The target is the glycosyl hydrolase family 32 C-terminal domain-containing protein of Tetragenococcus halophilus.

Target sequence: MSIEDRNYIAFKIAANNVTPFDLFFTNEEGESLQFSYSSEKQGLFFSRKNTAYQISGEGDSSMEESDVLAIDTKKALSVQIFLDRSSIEIFINENETITSTFYVQKSFSLLQLNSQTEHLLEDLALGNIE

Starting minibinder: LPEPLDRIILRLRRDGRPMARIVFVPASMSLAEKEAIAERETDRLVDDGYEVEGVKLRAANGNIYPFPFPPRKPRQ

A model of the two together, with the target as the first chain:
Amino acid sequence: MSIEDRNYIAFKIAANNVTPFDLFFTNEEGESLQFSYSSEKQGLFFSRKNTAYQISGEGDSSMEESDVLAIDTKKALSVQIFLDRSSIEIFINENETITSTFYVQKSFSLLQLNSQTEHLLEDLALGNIE
Amino acid sequence: LPEPLDRIILRLRRDGRPMARIVFVPASMSLAEKEAIAERETDRLVDDGYEVEGVKLRAANGNIYPFPFPPRKPRQ
């Protein structure tokens, strides 16, 4: 399956089961977008460090990763991701967002997850949005 | 409409710590293609220094298919 069109990705992580994870959107050129929960940083963040085309501007390194969004891991985590050709919007528990733009050599083709357990994500859905 | 996804699950170990790598693929993809992806990801992870203890497919309908790959350790 390709994620080259406008894509919608949704999942939940059960209350008290929010453990460290990395979610990657990858392509054949080796580029990736990363959405992670870091226990060391105590929050969620987004990174576009691994894309070939960097957005020019002041404070270049500060734009490669989002600020860390603190979350309460005693509550369930609900995530909705809207991904198109050059932008990503991540909605967290219906009340917080992380947004970014990116420029890649090739559209992303795979979704991959690093996690401590194989069953971390619940109610996983992936589709296209017109 | 969301599309059904299968999960290619690679059980990994590095520095004594277990972890999982999960590659999400369309349920409609042929088993042969899924097996090829699983084998390629195993090779890449071994080259990156991971021990791959086992690889399986968890289908969207809940069925489980273990891939017939032996456990692999990174090269010295």

Every structure and binding effect described here is a computational prediction, not a measurement.

## Candidate 1

With tryptophan in place of Ile22 and glutamine in place of Val23, the binder is predicted to bind less strongly than the starting design, the initial reference. Both sit on binder strand 2, which pairs with a target strand. Trp22 reaches beyond target Leu113 to residues 118–121, and Gln23 adds hydrogen bonds, but binder Arg21 loses its bond to target Gln112. The added contacts leave the loss hard to explain.

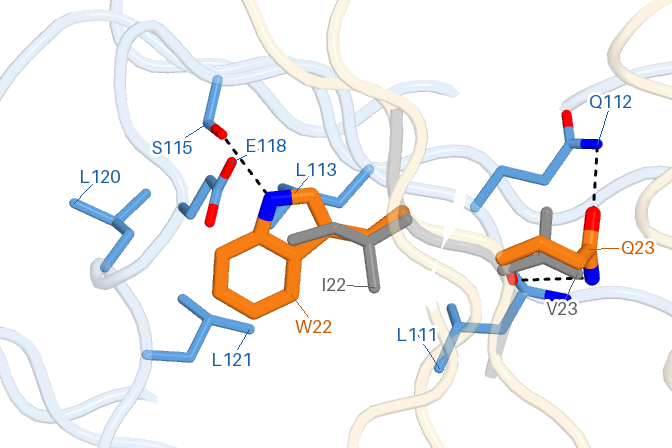
Tryptophan and glutamine (orange) in place of Ile22 and Val23 (gray), with target Gln112, Leu113 and Glu118 (blue). The close-ups each come from a single predicted structure, whose polar contacts are dashed; the description keeps to bonds found in a majority of the models.

## Candidate 2

As I read the prediction, valine in place of Glu3 with alanine in place of Phe24 is a large loss for binding. The complex has no reliable model. In the reference, loop residue Glu3 bonds through its backbone to target Leu126, while binder Phe24 rests against target Leu111, Leu113 and Leu124. Alanine may leave that hydrophobic patch uncovered.

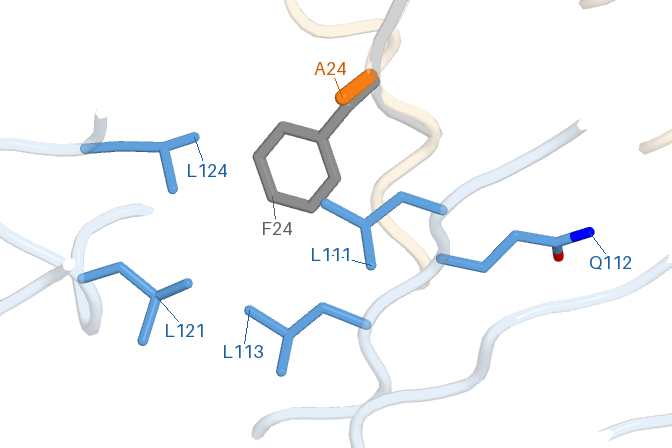
Alanine in place of Phe24, overlaid on the reference pose beside target Leu111, Leu113 and Leu124.

## Candidate 3

Threonines in place of Ala20 and Ile22, with glutamate in place of Phe24, seem in the model to strongly disfavor complex formation. No convincing arrangement emerges. The original residues pair backbones with target Ser115, Leu113 and Leu111, and polar side chains presumably suit the leucines poorly.

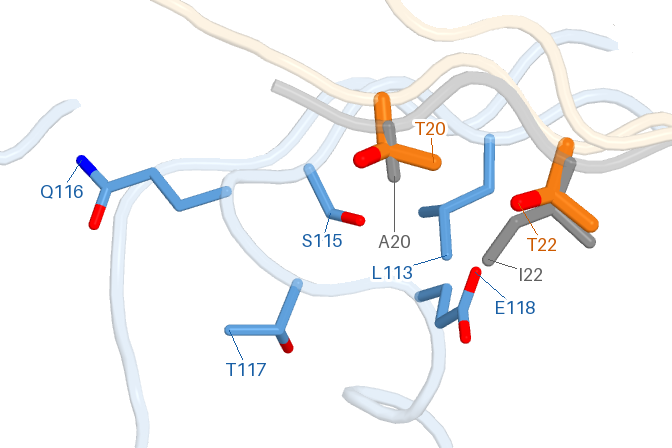
Threonines in place of Ala20 and Ile22, near target Leu113, Ser115 and Glu118.

## Candidate 4

With just threonine in place of Ile22 and glutamate in place of Phe24, predicted binding deteriorates sharply. Keeping Ala20 does not restore a dependable pose. The likely problem is putting a hydroxyl and a charge where hydrophobic side chains cover target Leu113 and its neighbors.

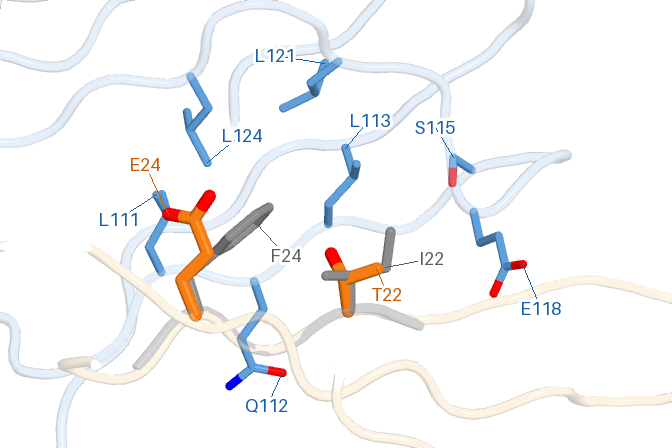
Threonine and glutamate in place of Ile22 and Phe24, overlaid on the reference pose near target Leu111, Leu113 and Leu124.

## Candidate 5

Given tyrosines in place of Leu1 and Ile9 and leucine in place of Arg44, the binder is expected to grip more loosely. Position 1 makes no lasting contact either way. On strand 1, Tyr9 retains packing against target Glu118 and adds a bond to its backbone. However, helix position 44 loses its glancing contact with target Gln112, and binder Arg21 its hydrogen bond there, possibly offsetting that addition.

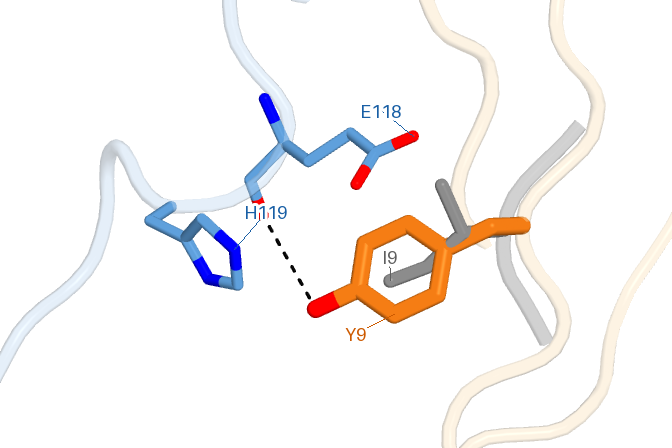
Tyrosine in place of Ile9, beside target Glu118 and His119.

## Candidate 6

In simulations, valine in place of both Met19 and Ile22, with glutamine in place of Arg58, makes computed binding far less favorable. The original side chains lie against target Asn114, Leu113 and His119, respectively. Shortening them together may remove too much packing, though the candidate cannot be placed reliably.

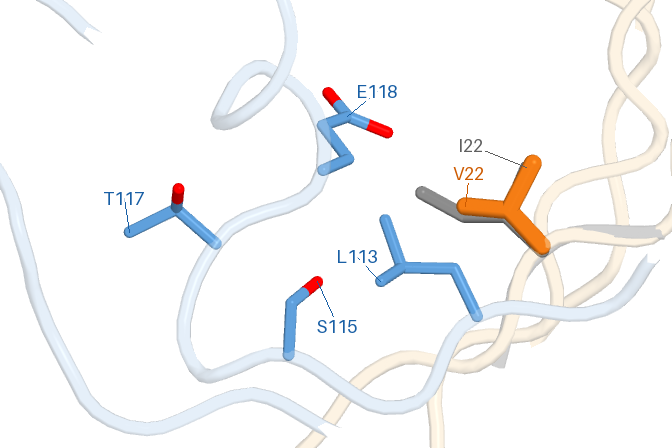
Valine in place of Ile22, superimposed on the reference pose near target Leu113 and Glu118.

## Candidate 7

The candidate with isoleucine in place of Arg7 and leucine in place of Arg58 is predicted to bind much less strongly. Its placement is uncertain. In the reference, Arg7 hydrogen-bonds to the backbone of target Leu121, and Arg58, on strand 3, leans on target His119. Removing both positive charges near target Glu118 plausibly hurts.

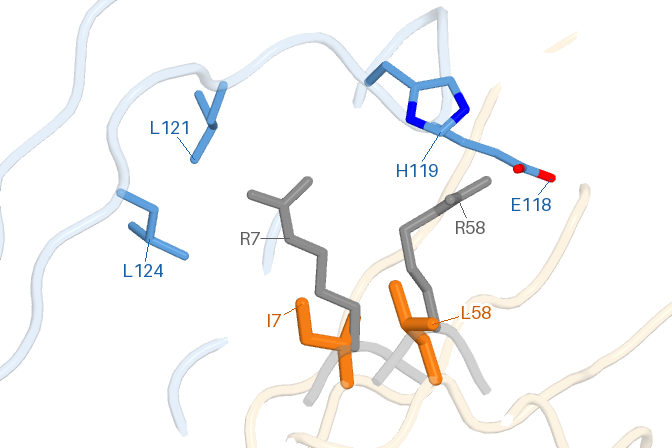
Isoleucine and leucine in place of Arg7 and Arg58, with target Glu118, His119 and Leu121.

## Candidate 8

Isoleucine in place of Leu12, valine in place of Met19 and glutamine in place of Glu41 amount to a large predicted gain. Where Glu41, on the helix, only grazes target Gln112, Gln41 hydrogen-bonds to it and packs against target Leu110. A neutral amide probably sits better beside leucine than a charge does.

Val19 maintains contact with target Asn114, Ile12 brushes it, and binder Arg58 gains a salt bridge to target Glu118. No mutation can be credited alone, and all three carry into the new reference.

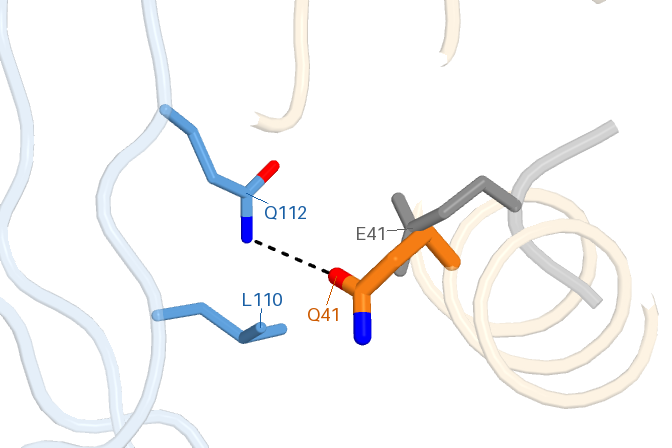
Glutamine in place of Glu41, beside target Leu110 and Gln112.

## Candidate 9

Relative to the new reference, leucine in place of Val23, asparagine in place of Gln41 and lysine in place of Arg58 seem to disfavor the modelled complex. Positions 23 and 41 still reach target Gln112, but both lose target Leu110. Lys58 engages target His119 without bridging to Glu118. These losses apparently outweigh a new salt bridge from binder Glu3 to target Arg6.

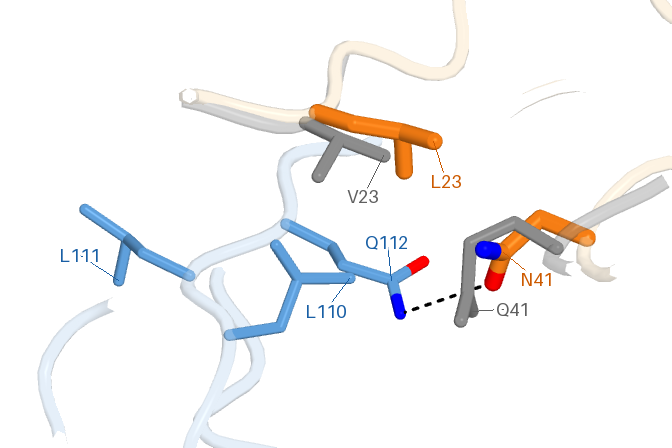
Leucine and asparagine in place of Val23 and Gln41, near target Leu110 and Gln112.

## Candidate 10

With lysine in place of Arg14, histidine in place of Arg21 and glutamate in place of Phe24, computed binding deteriorates greatly. No trustworthy pose results. In the reference, Arg14 has no stable target contact, and Arg21 bonds to target Gln112 and Asn114. Glutamate facing the target's leucines is again the main suspect.

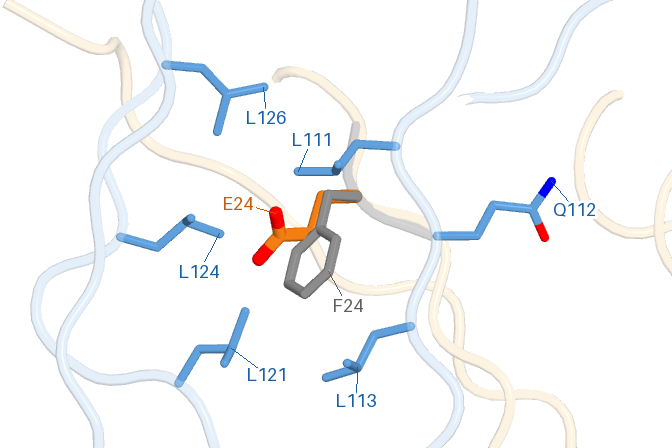
Glutamate in place of Phe24, laid onto the reference pose among target Leu111, Leu113 and Leu124.

## Candidate 11

Once it has valine in place of Ala20, isoleucine in place of Phe24 and asparagine in place of Arg44, the binder is expected to grip about as tightly. Ile24 preserves strand pairing and covers target Leu111 and Leu124, though not Leu113. Val20 adds packing against target Thr117 and Glu118, while Asn44 gives up target Glu28. Gains and losses may cancel, and the reference stands.

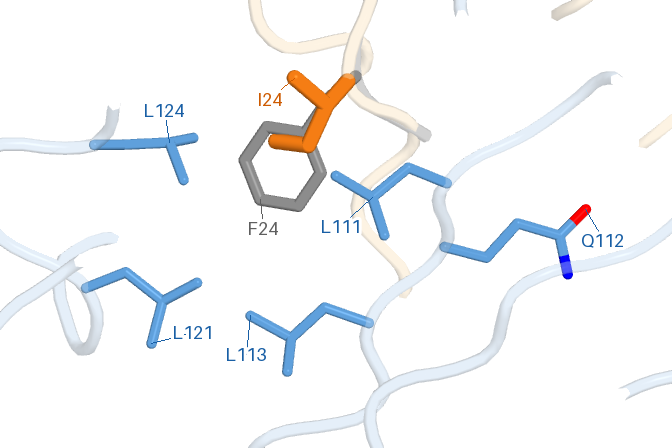
Isoleucine in place of Phe24, with target Leu111, Leu113 and Leu124.

## Candidate 12

In simulations, the candidate with tryptophan in place of Ile12, tyrosine in place of Val19 and lysine in place of Arg40 is predicted to bind far less favorably. Trp12 and Tyr19 lose target Asn114, with Tyr19 meeting Gln116 instead, and position 40 remains disengaged. Binder Arg7, Arg21 and Ile22 also shed contacts, suggesting that the bulky rings disturb the wider fit.

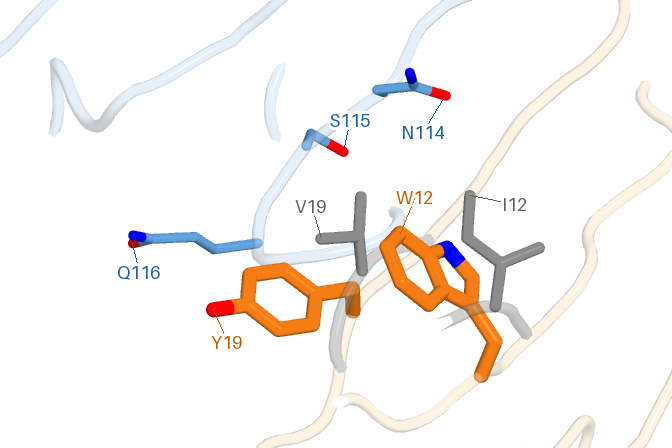
Tryptophan and tyrosine in place of Ile12 and Val19, near target Asn114 and Gln116.

## Candidate 13

With serines in place of Arg21 and Arg58 and arginine in place of Lys56, predicted binding is weaker. Arg56 preserves the salt bridge to target Glu118, but Ser58 reaches neither that residue nor His119. Ser21 holds target Asn114 while losing Gln112 and the target's own Phe24. Serine is probably too short at one or both positions.

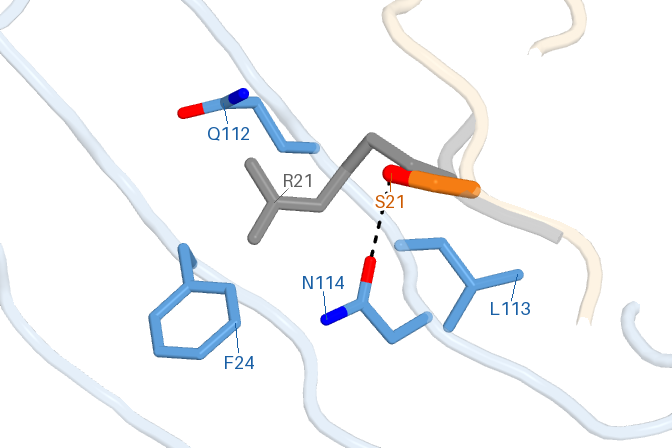
Serine in place of Arg21, with target Phe24, Gln112 and Asn114.

## Candidate 14

I read lysine in place of Arg7, asparagine in place of Arg21 and leucine in place of Ile22 as a non-event for predicted binding. Lys7 drops the bonds to the target backbone, and Leu22 no longer packs against target Leu113. Yet strand pairing survives, and Asn21 still bonds to target Gln112 and Asn114, which may suffice. The reference is unchanged.

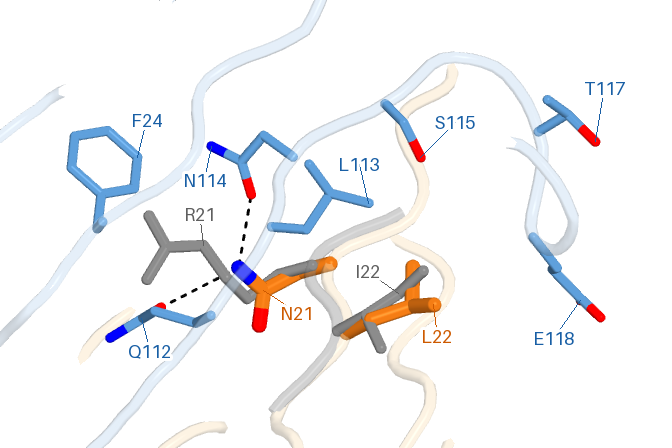
Asparagine and leucine in place of Arg21 and Ile22, beside target Gln112, Leu113 and Asn114.

## Candidate 15

Serine in place of Gln41, histidine in place of Arg44 and asparagine in place of Lys56 are predicted to strongly disfavor complex formation. The helix positions release target Leu110, Gln112 and Glu28, and position 56 loses its salt bridge to target Glu118. New contacts elsewhere, with target Ser2 and His119, apparently cannot compensate for the lost reach and charge.

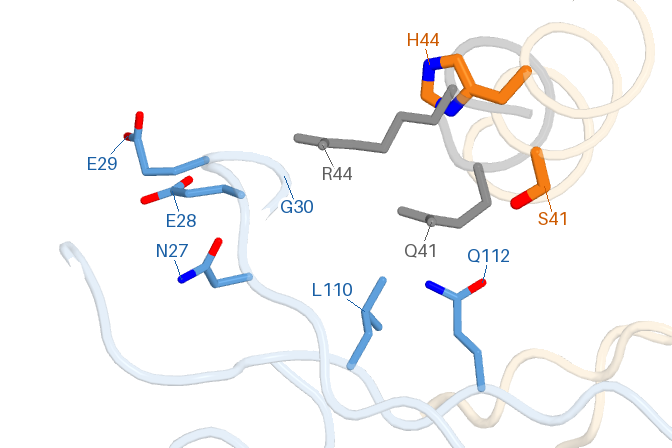
Serine and histidine in place of Gln41 and Arg44, near target Glu28, Leu110 and Gln112.

## Candidate 16

For leucine in place of Ile12, proline in place of Phe24 and valine in place of Ile37, modelled binding deteriorates severely. The pose is unresolved. Both isoleucines only skim the target in the reference, so suspicion falls on proline, which lacks the backbone NH used in strand pairing, here opposite target Leu111.

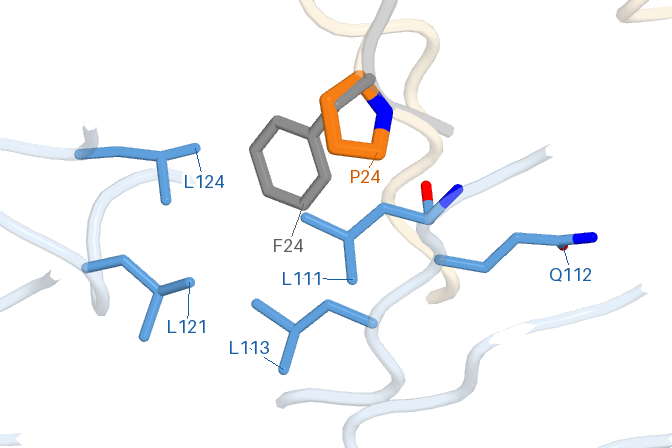
Proline in place of Phe24, superimposed on the reference pose beside target Leu111, Leu113 and Leu124.

## Candidate 17

With arginine in place of Val19, threonine in place of Ala20 and histidine in place of Arg21, the expected grip is about as tight as the reference's. Arg19 trades packing for hydrogen bonds to target Asn114 and Ser115, Thr20 adds contact with target Thr117 and Glu118, and His21 keeps the bonds to target Gln112 and Asn114. This stretch seems to tolerate polar residues, but none is carried forward.

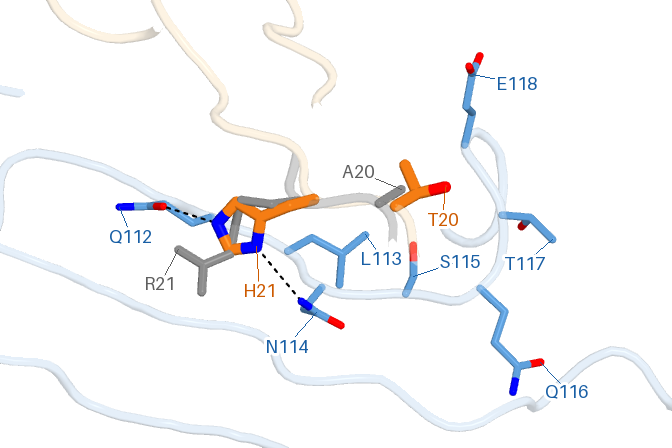
Threonine and histidine in place of Ala20 and Arg21, with target Gln112, Asn114 and Thr117.

## Candidate 18

The candidate with valine in place of Ile9 and asparagine in place of Ala20 is predicted to bind more favorably than the reference. Val9 still touches target Glu118. Asn20 retains strand pairing and adds side-chain hydrogen bonds to the backbone of target Ser115 and Gln116, which alanine cannot make, and binder Val19 gains contact with Ser115. The amide is the likelier cause, though untested alone. Both mutations are kept.

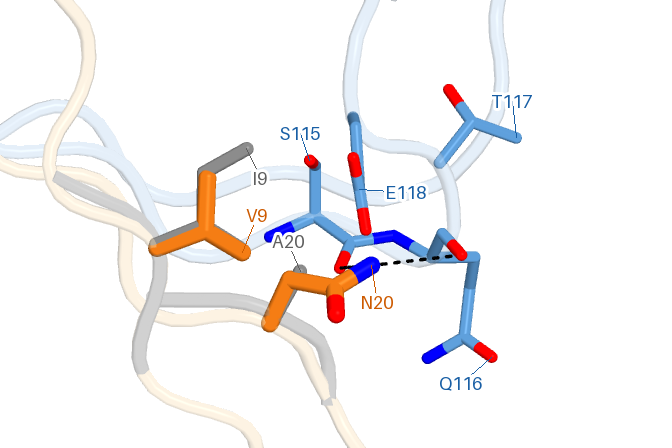
Valine and asparagine in place of Ile9 and Ala20, near target Ser115, Gln116 and Glu118.

## The resulting design

Candidate 18 is the best overall and is predicted to bind far better than the start. Its new residues are Val9, Ile12, Val19, Asn20 and Gln41.

Final sequence: LPEPLDRIVLRIRRDGRPVNRIVFVPASMSLAEKEAIAERQTDRLVDDGYEVEGVKLRAANGNIYPFPFPPRKPRQ

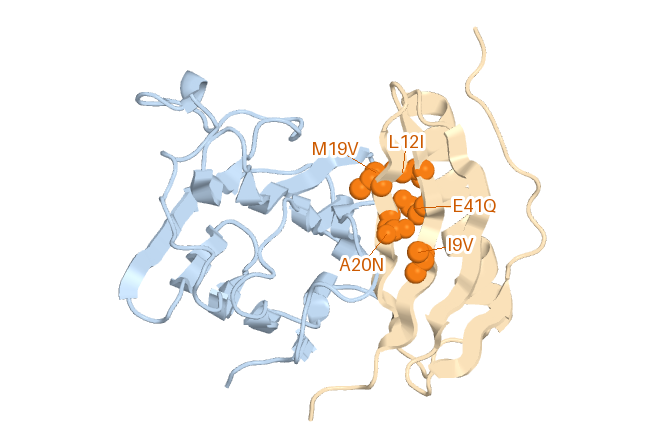
The final complex, with the target pale blue, the binder pale orange and side chains that differ from the start as orange spheres.

The predictions favor a binder strand whose positions 20, 22 and 24 pair with target Ser115, Leu113 and Leu111. Positions 22 and 24 suit hydrophobic side chains: isoleucine or leucine at 22, phenylalanine or isoleucine at 24. Alongside them, the best design has valines at 19 and 23, asparagine at 20, and a residue at 21 that hydrogen-bonds to both target Gln112 and Asn114.

Around that strand, the models favor binder Gln41 beside target Leu110 and Gln112, Arg44 reaching target Glu28, and Lys56 and Arg58 bridging to target Glu118. Because mutations come in groups, the cautions are inferences: avoid alanine, glutamate or proline at 24, smaller residues at 22, bulky rings at 12 and 19 together, and shortening the long polar side chains of the helix and strand 3.